Nanobody swaps against RNA-binding protein KhpB

The target was RNA-binding protein KhpB, possibly one domain of it, with this sequence: MLKSRYEGQSVEQALQQGLEDLNVQEQQVRIDVINEGKKGIFGFMKQDAQIELTVIDPELKQFESIEALKNRHESVEEDDSPLTDEVTHQEDTIIEEKDIQSETGIREDRNQKKDSLNEVAQNTLDYVLNIIREMDIDVDGSYEIKSNTIYINMTSNNAAYIIGKRGQILNALQIVGQNYMHQFVKGYYTLILDIESYREKRKETLEKLALNMAKKATQTKRPVKLEPMPNFERKIMHQAVSKIENIETYSEGREPHRYLVIKNK

The starting nanobody, numbered sequentially rather than by an antibody scheme: QVQLVESGGGLVQAGGSLRLSCAASRSISSKYDMGWYRQAPGKQRELVADIFSSGGTDYADSVKGRFTIARDNAKNTAYLQMNSLKPEDTAVYYCNANEVGSWGAGLWGQGTQVTVSS

A model of the two together, with the target as the first chain:
Amino acid sequence: MLKSRYEGQSVEQALQQGLEDLNVQEQQVRIDVINEGKKGIFGFMKQDAQIELTVIDPELKQFESIEALKNRHESVEEDDSPLTDEVTHQEDTIIEEKDIQSETGIREDRNQKKDSLNEVAQNTLDYVLNIIREMDIDVDGSYEIKSNTIYINMTSNNAAYIIGKRGQILNALQIVGQNYMHQFVKGYYTLILDIESYREKRKETLEKLALNMAKKATQTKRPVKLEPMPNFERKIMHQAVSKIENIETYSEGREPHRYLVIKNK
Amino acid sequence: QVQLVESGGGLVQAGGSLRLSCAASRSISSKYDMGWYRQAPGKQRELVADIFSSGGTDYADSVKGRFTIARDNAKNTAYLQMNSLKPEDTAVYYCNANEVGSWGAGLWGQGTQVTVSS
Repeated sequence: MLKSRYEGQSVEQALQQGLEDLNVQEQQVRIDVINEGKKGIFGFMKQDAQIELTVIDPELKQFESIEALKNRHESVEEDDSPLTDEVTHQEDTIIEEKDIQSETGIREDRNQKKDSLNEVAQNTLDYVLNIIREMDIDVDGSYEIKSNTIYINMTSNNAAYIIGKRGQILNALQIVGQNYMHQFVKGYYTLILDIESYREKRKETLEKLALNMAKKATQTKRPVKLEPMPNFERKIMHQAVSKIENIETYSEGREPHRYLVIKNK
Repeated sequence: QVQLVESGGGLVQAGGSLRLSCAASRSISSKYDMGWYRQAPGKQRELVADIFSSGGTDYADSVKGRFTIARDNAKNTAYLQMNSLKPEDTAVYYCNANEVGSWGAGLWGQGTQVTVSS
């Protein structure tokens, strides 16, 4: 495997040096942190961060050495990196696609993984829509993949039945869909369900509620306990009141019964 | 594209300690919360500890008093100090960074194995 080590004042600096040196993008390498680095005291006993970059991009793995990889853009011969936005004076050689036998095999494997993820996303969409239709609710939806997240957006004339009280049904469907999806993929992927922008409307509701409950906690000098909600909703409320000097928040209870408490300091 | 990279996992005897680190590959927004989750075989992933961009923390009841989460924003790194480890702490530990309002979406690390022998 093609590996190289880099150092810097921070992991980020070491990474920037390594990406620049290899002339690769972040998604084309695996990052292993050897040392996080340490701030010294008055510049004394400072220790740099140290990382190891392993080339994982199927096309770039074909180079015989790190030196060959680093110099791939200096020759007239170009190796196409399909995920890079980087532009050099040799851009026309970077844009050219090359069909070679080993690249074709590696490219097919990467394309098979991408096609498989789209197939899993489509199957997950169909699965979720079928559950809703078995509830006698008409629904349409589509999916979008961004990084490690699959977004499913739905529409329905009966969206309220899909959402449920405080989004409980939508949140349960998301859990069920994610469990289904994970049967067919390796590695971690997140499923997010939304219907007709409910997630944003819910966020606004939670922000208003948090501010109102912060006012109540201030006026009564008593802690205010909210209804149980998922961690991602509790975080919205925490953020909404986080700049209020006399207010603190914390969570109590076990999932799924864990709830936020807003109190006067 | 930002990556989260966990380190510090391994095998340790019950009662021992480990320190997990999670480094972001680039500066991440100061609006991101960072946290640790774990998943034991056959169980759902559960929150272990969260540290908010606002400075607050949240711990699962099962680790409160034994684990401490911290972050170093200058290094884009979160740490989990795990003391008084028990066999039931055995799991893959995942680092997470998310912006509030992402509904569970966010940046996830690849995970690091922690095994606590009895």

All structures and binding changes here were computed, not measured in the lab.

The first mutant combined Val100Asp and Ala105Ile in CDR3 and was predicted to stick far less tightly than the starting design. Val100 had packed against Lys235, Ile236 and Gln239 on a target helix, and Ala105 against the target's Ile192. The mutant had no reliable pose. A charge beside Ile236 or extra bulk beside Ile192 could have been responsible.

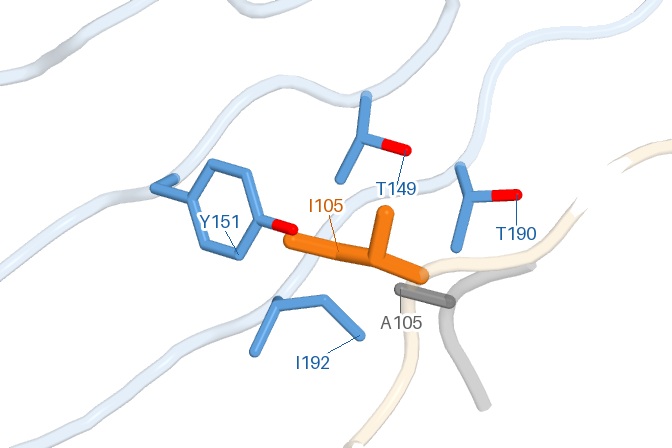
Ala105Ile laid onto the earlier pose near target Tyr151, Thr190 and Ile192, with the old side chain gray, the new one orange and target residues blue. The close-ups each come from a single predicted structure, whose polar contacts are dashed; the text follows the consensus of the predictions, so the two can differ.

Ser27His in CDR1 with Gly101Pro in CDR3 gave a gain in predicted affinity. Ser27 had hydrogen-bonded to the target's Glu12, whereas His27 made no lasting contact. Gly101 had only grazed the target's Lys203 and Ile236, but Pro101 packed against both, while the binder's Trp103 lost its packing on target Glu233. Proline adds nonpolar surface and stiffens a loop, which may have helped, although neither swap was tested alone. Both were carried forward in what became the current lead.

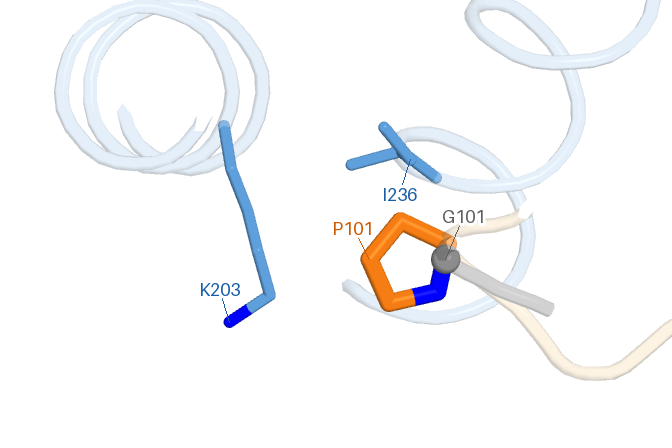
Gly101Pro with target Lys203 and Ile236.

The CDR2 mutant Phe52Lys, modelled with the target, appeared to be a much weaker binder than the current lead. Phe52 had rested against the target's Lys235 and His238, and no dependable pose emerged without it. Lysine probably fitted badly because it removed a flat packing surface and put a positive charge beside Lys235.

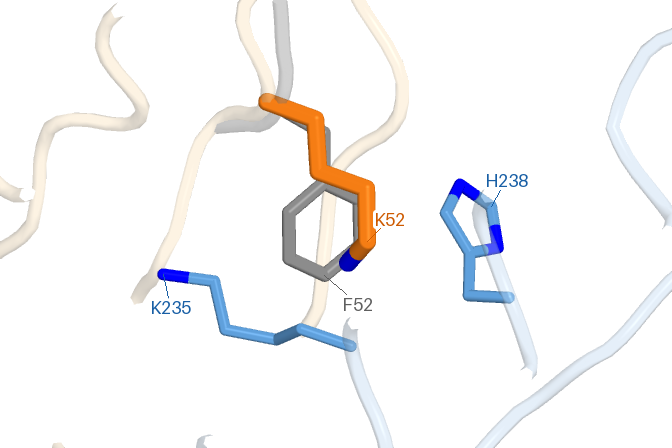
Phe52Lys laid onto the earlier pose, with target Lys235 and His238.

For Asp58Gln, also in CDR2, the predicted strength of binding shrank sharply. Asp58 had formed a salt bridge with Arg258 in a target loop, and the mutant could not be placed with confidence. Glutamine can hydrogen-bond but is neutral, so the charge pairing likely mattered.

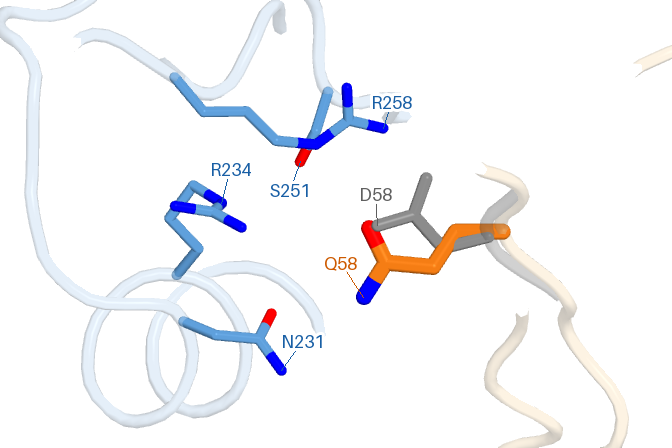
Asp58Gln laid onto the earlier pose, with target Asn231, Arg234, Ser251 and Arg258.

Ser102Val in CDR3 greatly impaired predicted binding. Ser102 had only brushed the target's Ile192 and Phe232, yet the valine mutant had no trustworthy pose. Such light contacts did not explain the loss, though a branched side chain may have disturbed the loop's shape.

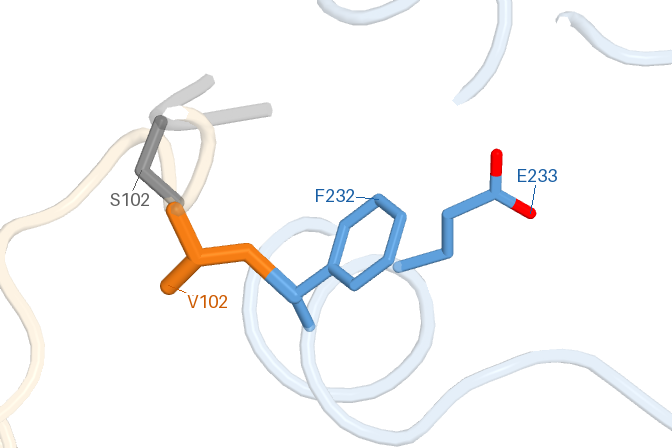
Ser102Val with target Phe232 and Glu233.

Arg26Leu and Asp33Ser, both in CDR1, together made the binder stick far less tightly in the model. In the current lead, Arg26 lay only loosely against the target's Glu12 and Glu26, and Leu26 held no stable contact. Asp33 had packed against the target's Lys235 and formed a salt bridge with it, but Ser33 scarcely reached it. The binder shifted, gaining contacts with target Ser242 and Ser251 while losing hydrogen bonds to His238 and packing on Ile31. The missing salt bridge was a plausible cause, but the swaps were not separated.

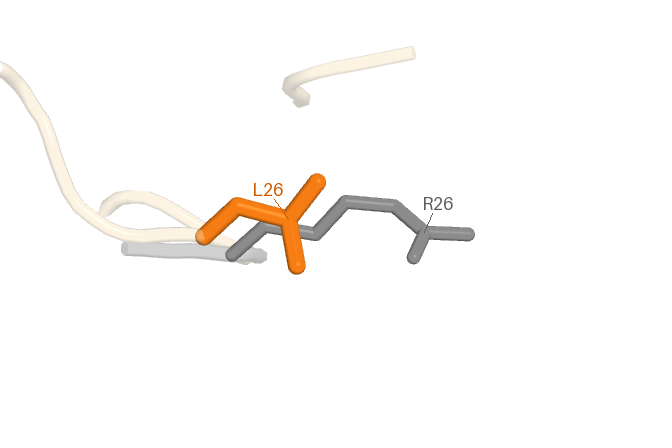
Arg26Leu, with the old binder laid onto the new pose and no target residue near enough to draw.

Asp33Thr in CDR1 with Pro101Ala in CDR3 brought a large loss in computed affinity. Ala101 still packed against the target's Lys203 and Ile236, whereas Thr33 lost the hold on target Lys235. The pose moved: the binder's Tyr37 replaced Asn98 in hydrogen-bonding to Lys235, and bonds to target Ser251 appeared as those to His238 vanished. This again suggested a need for Asp33, although losing proline's rigidity may have contributed.

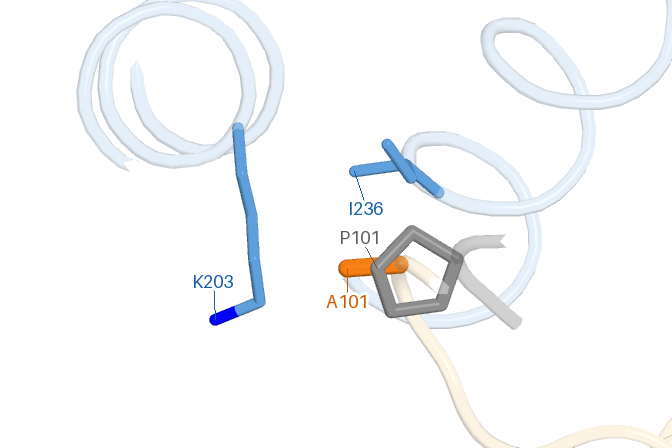
Pro101Ala with target Lys203 and Ile236.

The mutant carrying Asp50Asn in CDR2 and Trp103Phe in CDR3 was modelled as a much weaker binder. Asp50 had made a hydrogen bond to the target's Asn231 and a salt bridge to Lys235. Trp103 had packed among the target's Arg199, Arg202, Lys203, Phe232 and Ile236, with its backbone bonded to Gln174. No convincing pose remained. One swap removed a charge and the other shrank a ring, and this mutant could not tell their effects apart.

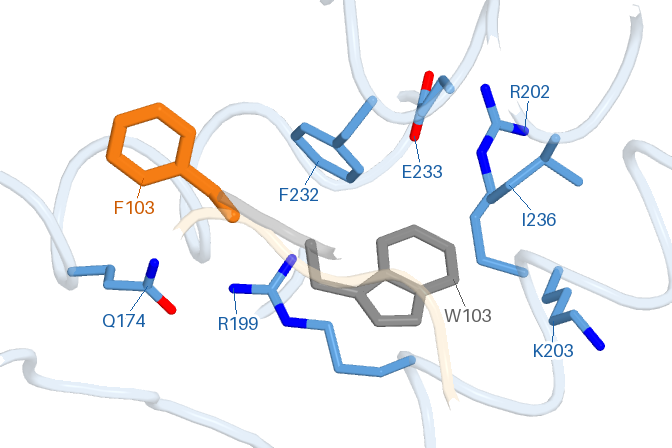
Trp103Phe with target Gln174, Arg199, Arg202, Lys203, Phe232 and Ile236.

With Pro101Thr in CDR3, the expected strength of binding fell. Threonine gave up proline's packing on the target's Lys203 and Ile236 and only skimmed Ile192, while the binder's Trp103 came away from target Arg202. Proline therefore seemed to help both by packing and by holding the loop in position.

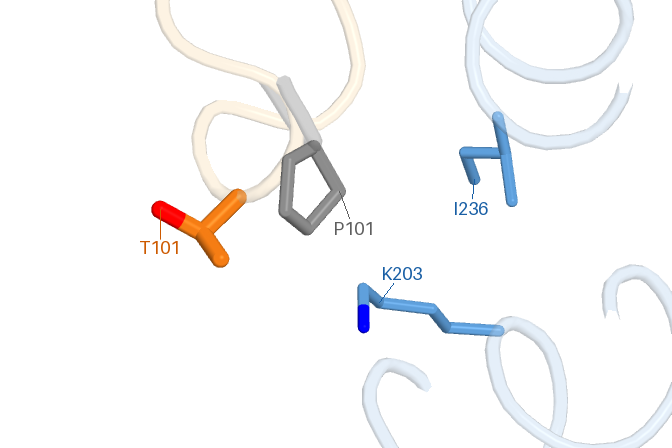
Pro101Thr with target Lys203 and Ile236.

The CDR3 pair Asn98Phe and Gly104Asp severely impaired predicted binding. Asn98 had hydrogen-bonded to the target's Lys235, and Gly104 had lightly touched the target's Gln174 and Phe232. The mutant's placement was uncertain. A phenylalanine side chain cannot make that hydrogen bond, and aspartate adds bulk and charge where there had been no side chain, so either could have done the damage.

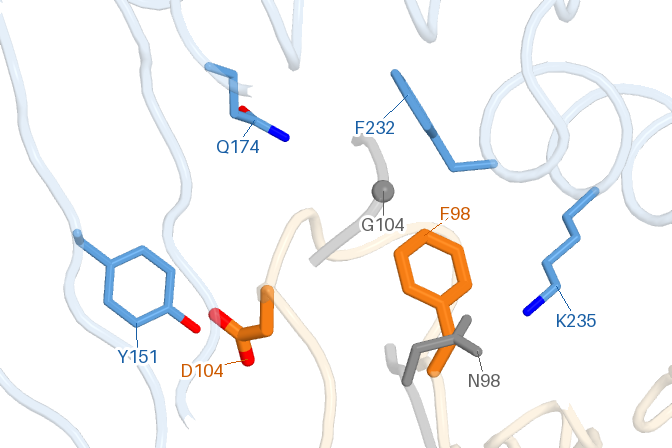
Asn98Phe and Gly104Asp with target Tyr151, Gln174, Phe232 and Lys235.

Asp50Asn on its own was predicted to make the binder stick far less tightly. No reliable pose replaced the one in which Asp50 met the target's Asn231 and Lys235. Asparagine is nearly the same shape but neutral, which pointed to the charge as the essential feature. This swap could also have accounted for the earlier double mutant's loss, leaving the effect of Trp103Phe unknown.

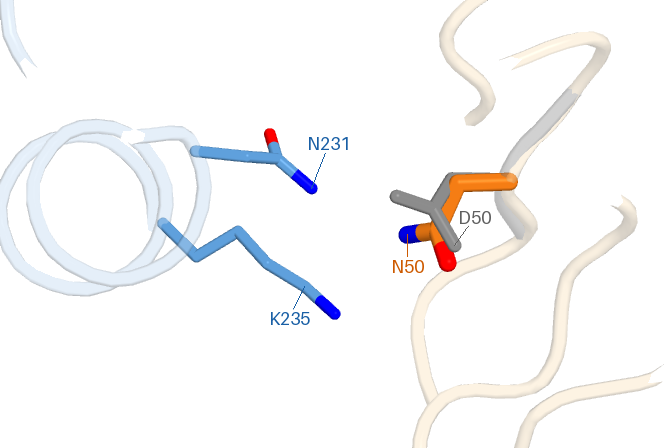
Asp50Asn laid onto the earlier pose, with target Asn231 and Lys235.

Phe52Pro in CDR2 showed a steep loss in predicted affinity. The aromatic ring that had lain against the target's Lys235 and His238 was gone, and the model found no credible pose. Proline may also have distorted the backbone, but taken with the lysine result, this suggested that the ring itself was needed.

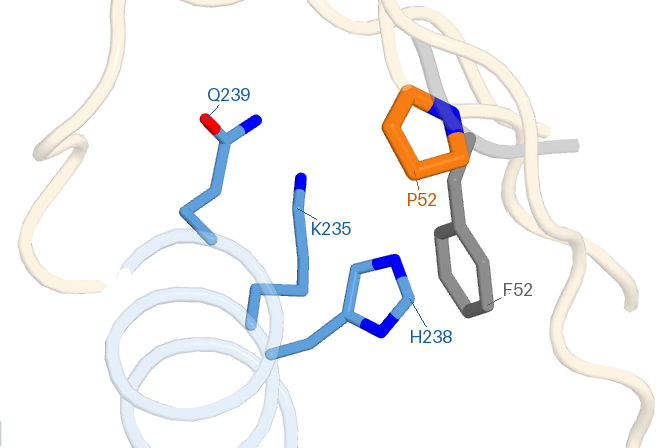
Phe52Pro with target Lys235, His238 and Gln239.

The CDR2 mutant Asp50Glu, modelled in complex with the target, appeared to be a stronger binder. Glu50 kept the hydrogen bond to the target's Asn231 and the salt bridge to Lys235, and it also packed against that lysine. The extra methylene apparently improved the fit while preserving the charge that asparagine had lacked. This mutant became the current lead, carrying His27, Glu50 and Pro101.

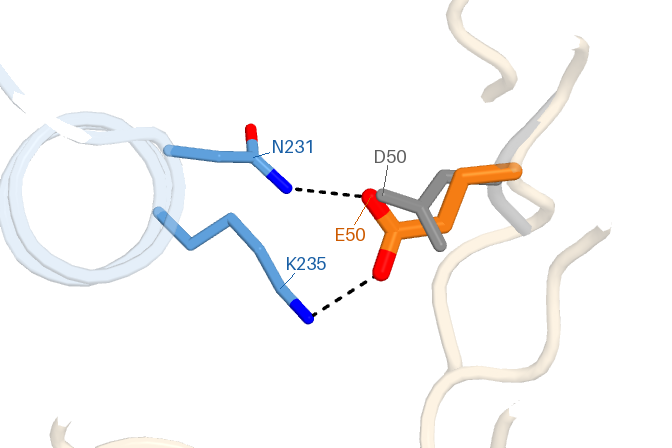
Asp50Glu with target Asn231 and Lys235.

For Asp33Glu in CDR1, predicted binding strength dropped steeply. Asp33 had packed and formed a salt bridge against the target's Lys235, but the glutamate mutant settled into no dependable pose. Because the charge was unchanged, length was the likely problem. The same extension that suited position 50 seemed not to fit here.

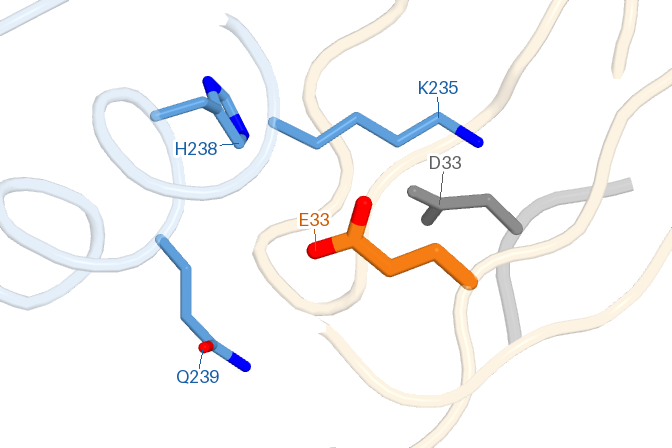
Asp33Glu with target Lys235, His238 and Gln239.

Asp33Ser in CDR1 with Asp58Tyr in CDR2 heavily impaired modelled binding. The swaps removed the acidic groups that had paired with the target's Lys235 and Arg258, respectively, and the complex could not be confidently modelled. Their shares were unknown, though the result agreed with earlier losses involving each position.

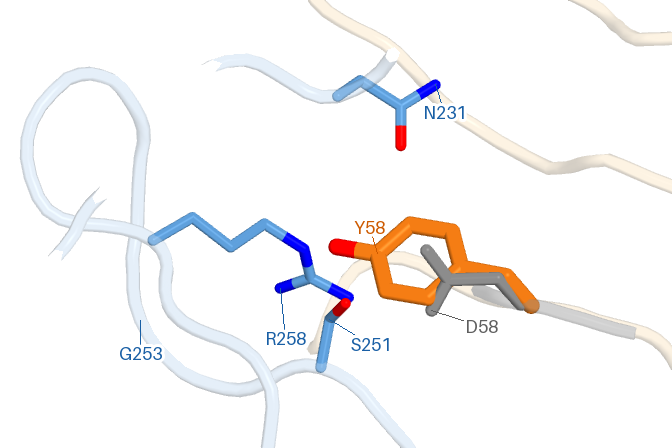
Asp58Tyr laid onto the earlier pose, with target Asn231, Ser251, Gly253 and Arg258.

Gly106Gln in CDR3 made the binder stick less tightly, according to the prediction. The Gly106 backbone had hydrogen-bonded to the target's Asn148, whereas Gln106 only grazed target Thr190. The binder moved, so that its Trp103 and Ala105 gained packing on target Ile192 and Thr190, but its Val5, Ser21 and Arg26 lost contacts with target Val33, Glu36 and Glu26, respectively. Glycine may have allowed a close backbone approach that a side chain prevented.

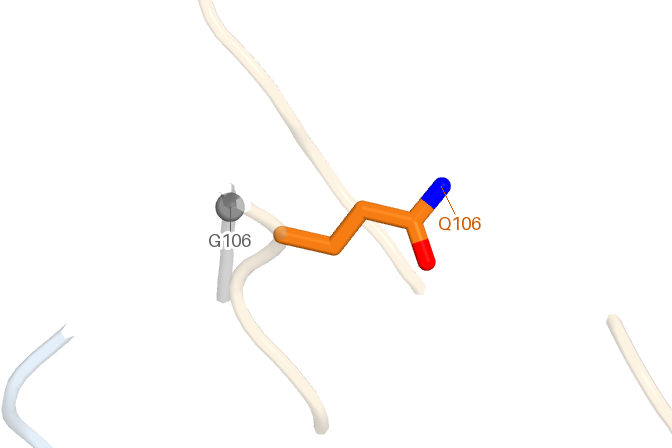
Gly106Gln, with no target residue near enough to draw.

Leu107Ile in CDR3 gave a loss in computed affinity. Leu107 had made only faint contact with the target's Asn148, and Ile107 made none that persisted. The pose changed, adding hydrogen bonds to target Gln239, Ser251 and Gly253, but the binder's Asn98 and Val100 left target Lys235, and Val100 also left Ile236. Branching nearer the backbone may have repositioned CDR3, since the residue's own contact explained little.

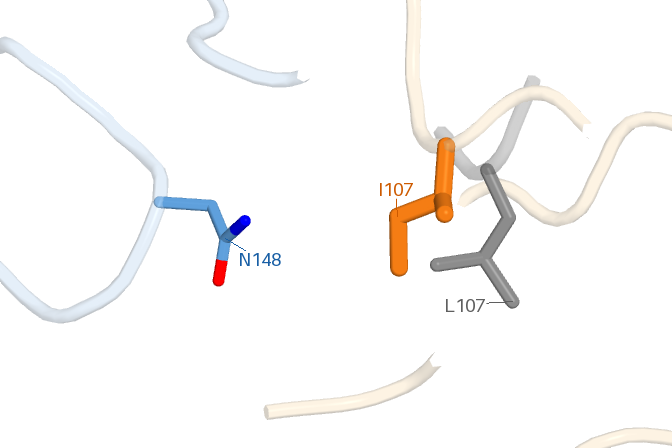
Leu107Ile with target Asn148.

The best design overall carried Ser27His, Asp50Glu and Gly101Pro. It was predicted to bind far better than the start, with moderate confidence in the modelled interface. Its sequence was: QVQLVESGGGLVQAGGSLRLSCAASRHISSKYDMGWYRQAPGKQRELVAEIFSSGGTDYADSVKGRFTIARDNAKNTAYLQMNSLKPEDTAVYYCNANEVPSWGAGLWGQGTQVTVSS

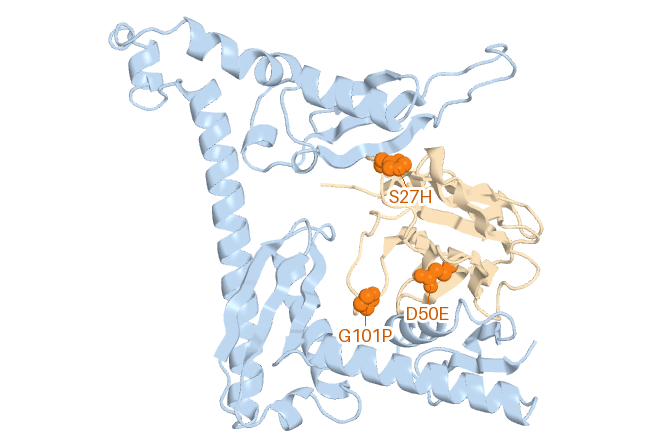
The whole final complex, with the target pale blue, the binder pale orange and the side chains that differ from the start as orange spheres.

The predictions favored a binder that surrounded the target's Lys235 with acids of the right length, a short Asp33 and a longer Glu50, supported by a hydrogen bond from Asn98. They also favored an aromatic Phe52 against target Lys235 and His238, and an acidic Asp58 facing target Arg258. In CDR3, Val100, Pro101 and Trp103 supplied nonpolar packing around the target's Ile236 and Phe232 and the neighboring basic side chains. Proline was preferred to threonine at 101, while Val100 and Trp103 were only ever changed alongside other swaps. The binder's framework residues Gln3, Val5 and Ser21 added contacts along target residues 26 to 36, but were never varied.

The changes to avoid, by these predictions, were neutralizing the binder's acids at 33, 50 or 58, lengthening Asp33, removing the ring at 52, and adding bulk or branching at Ser102, Gly106 or Leu107. Even CDR3 residues that hardly touched the target seemed to matter, perhaps by shaping the loop that carried the main packing contacts.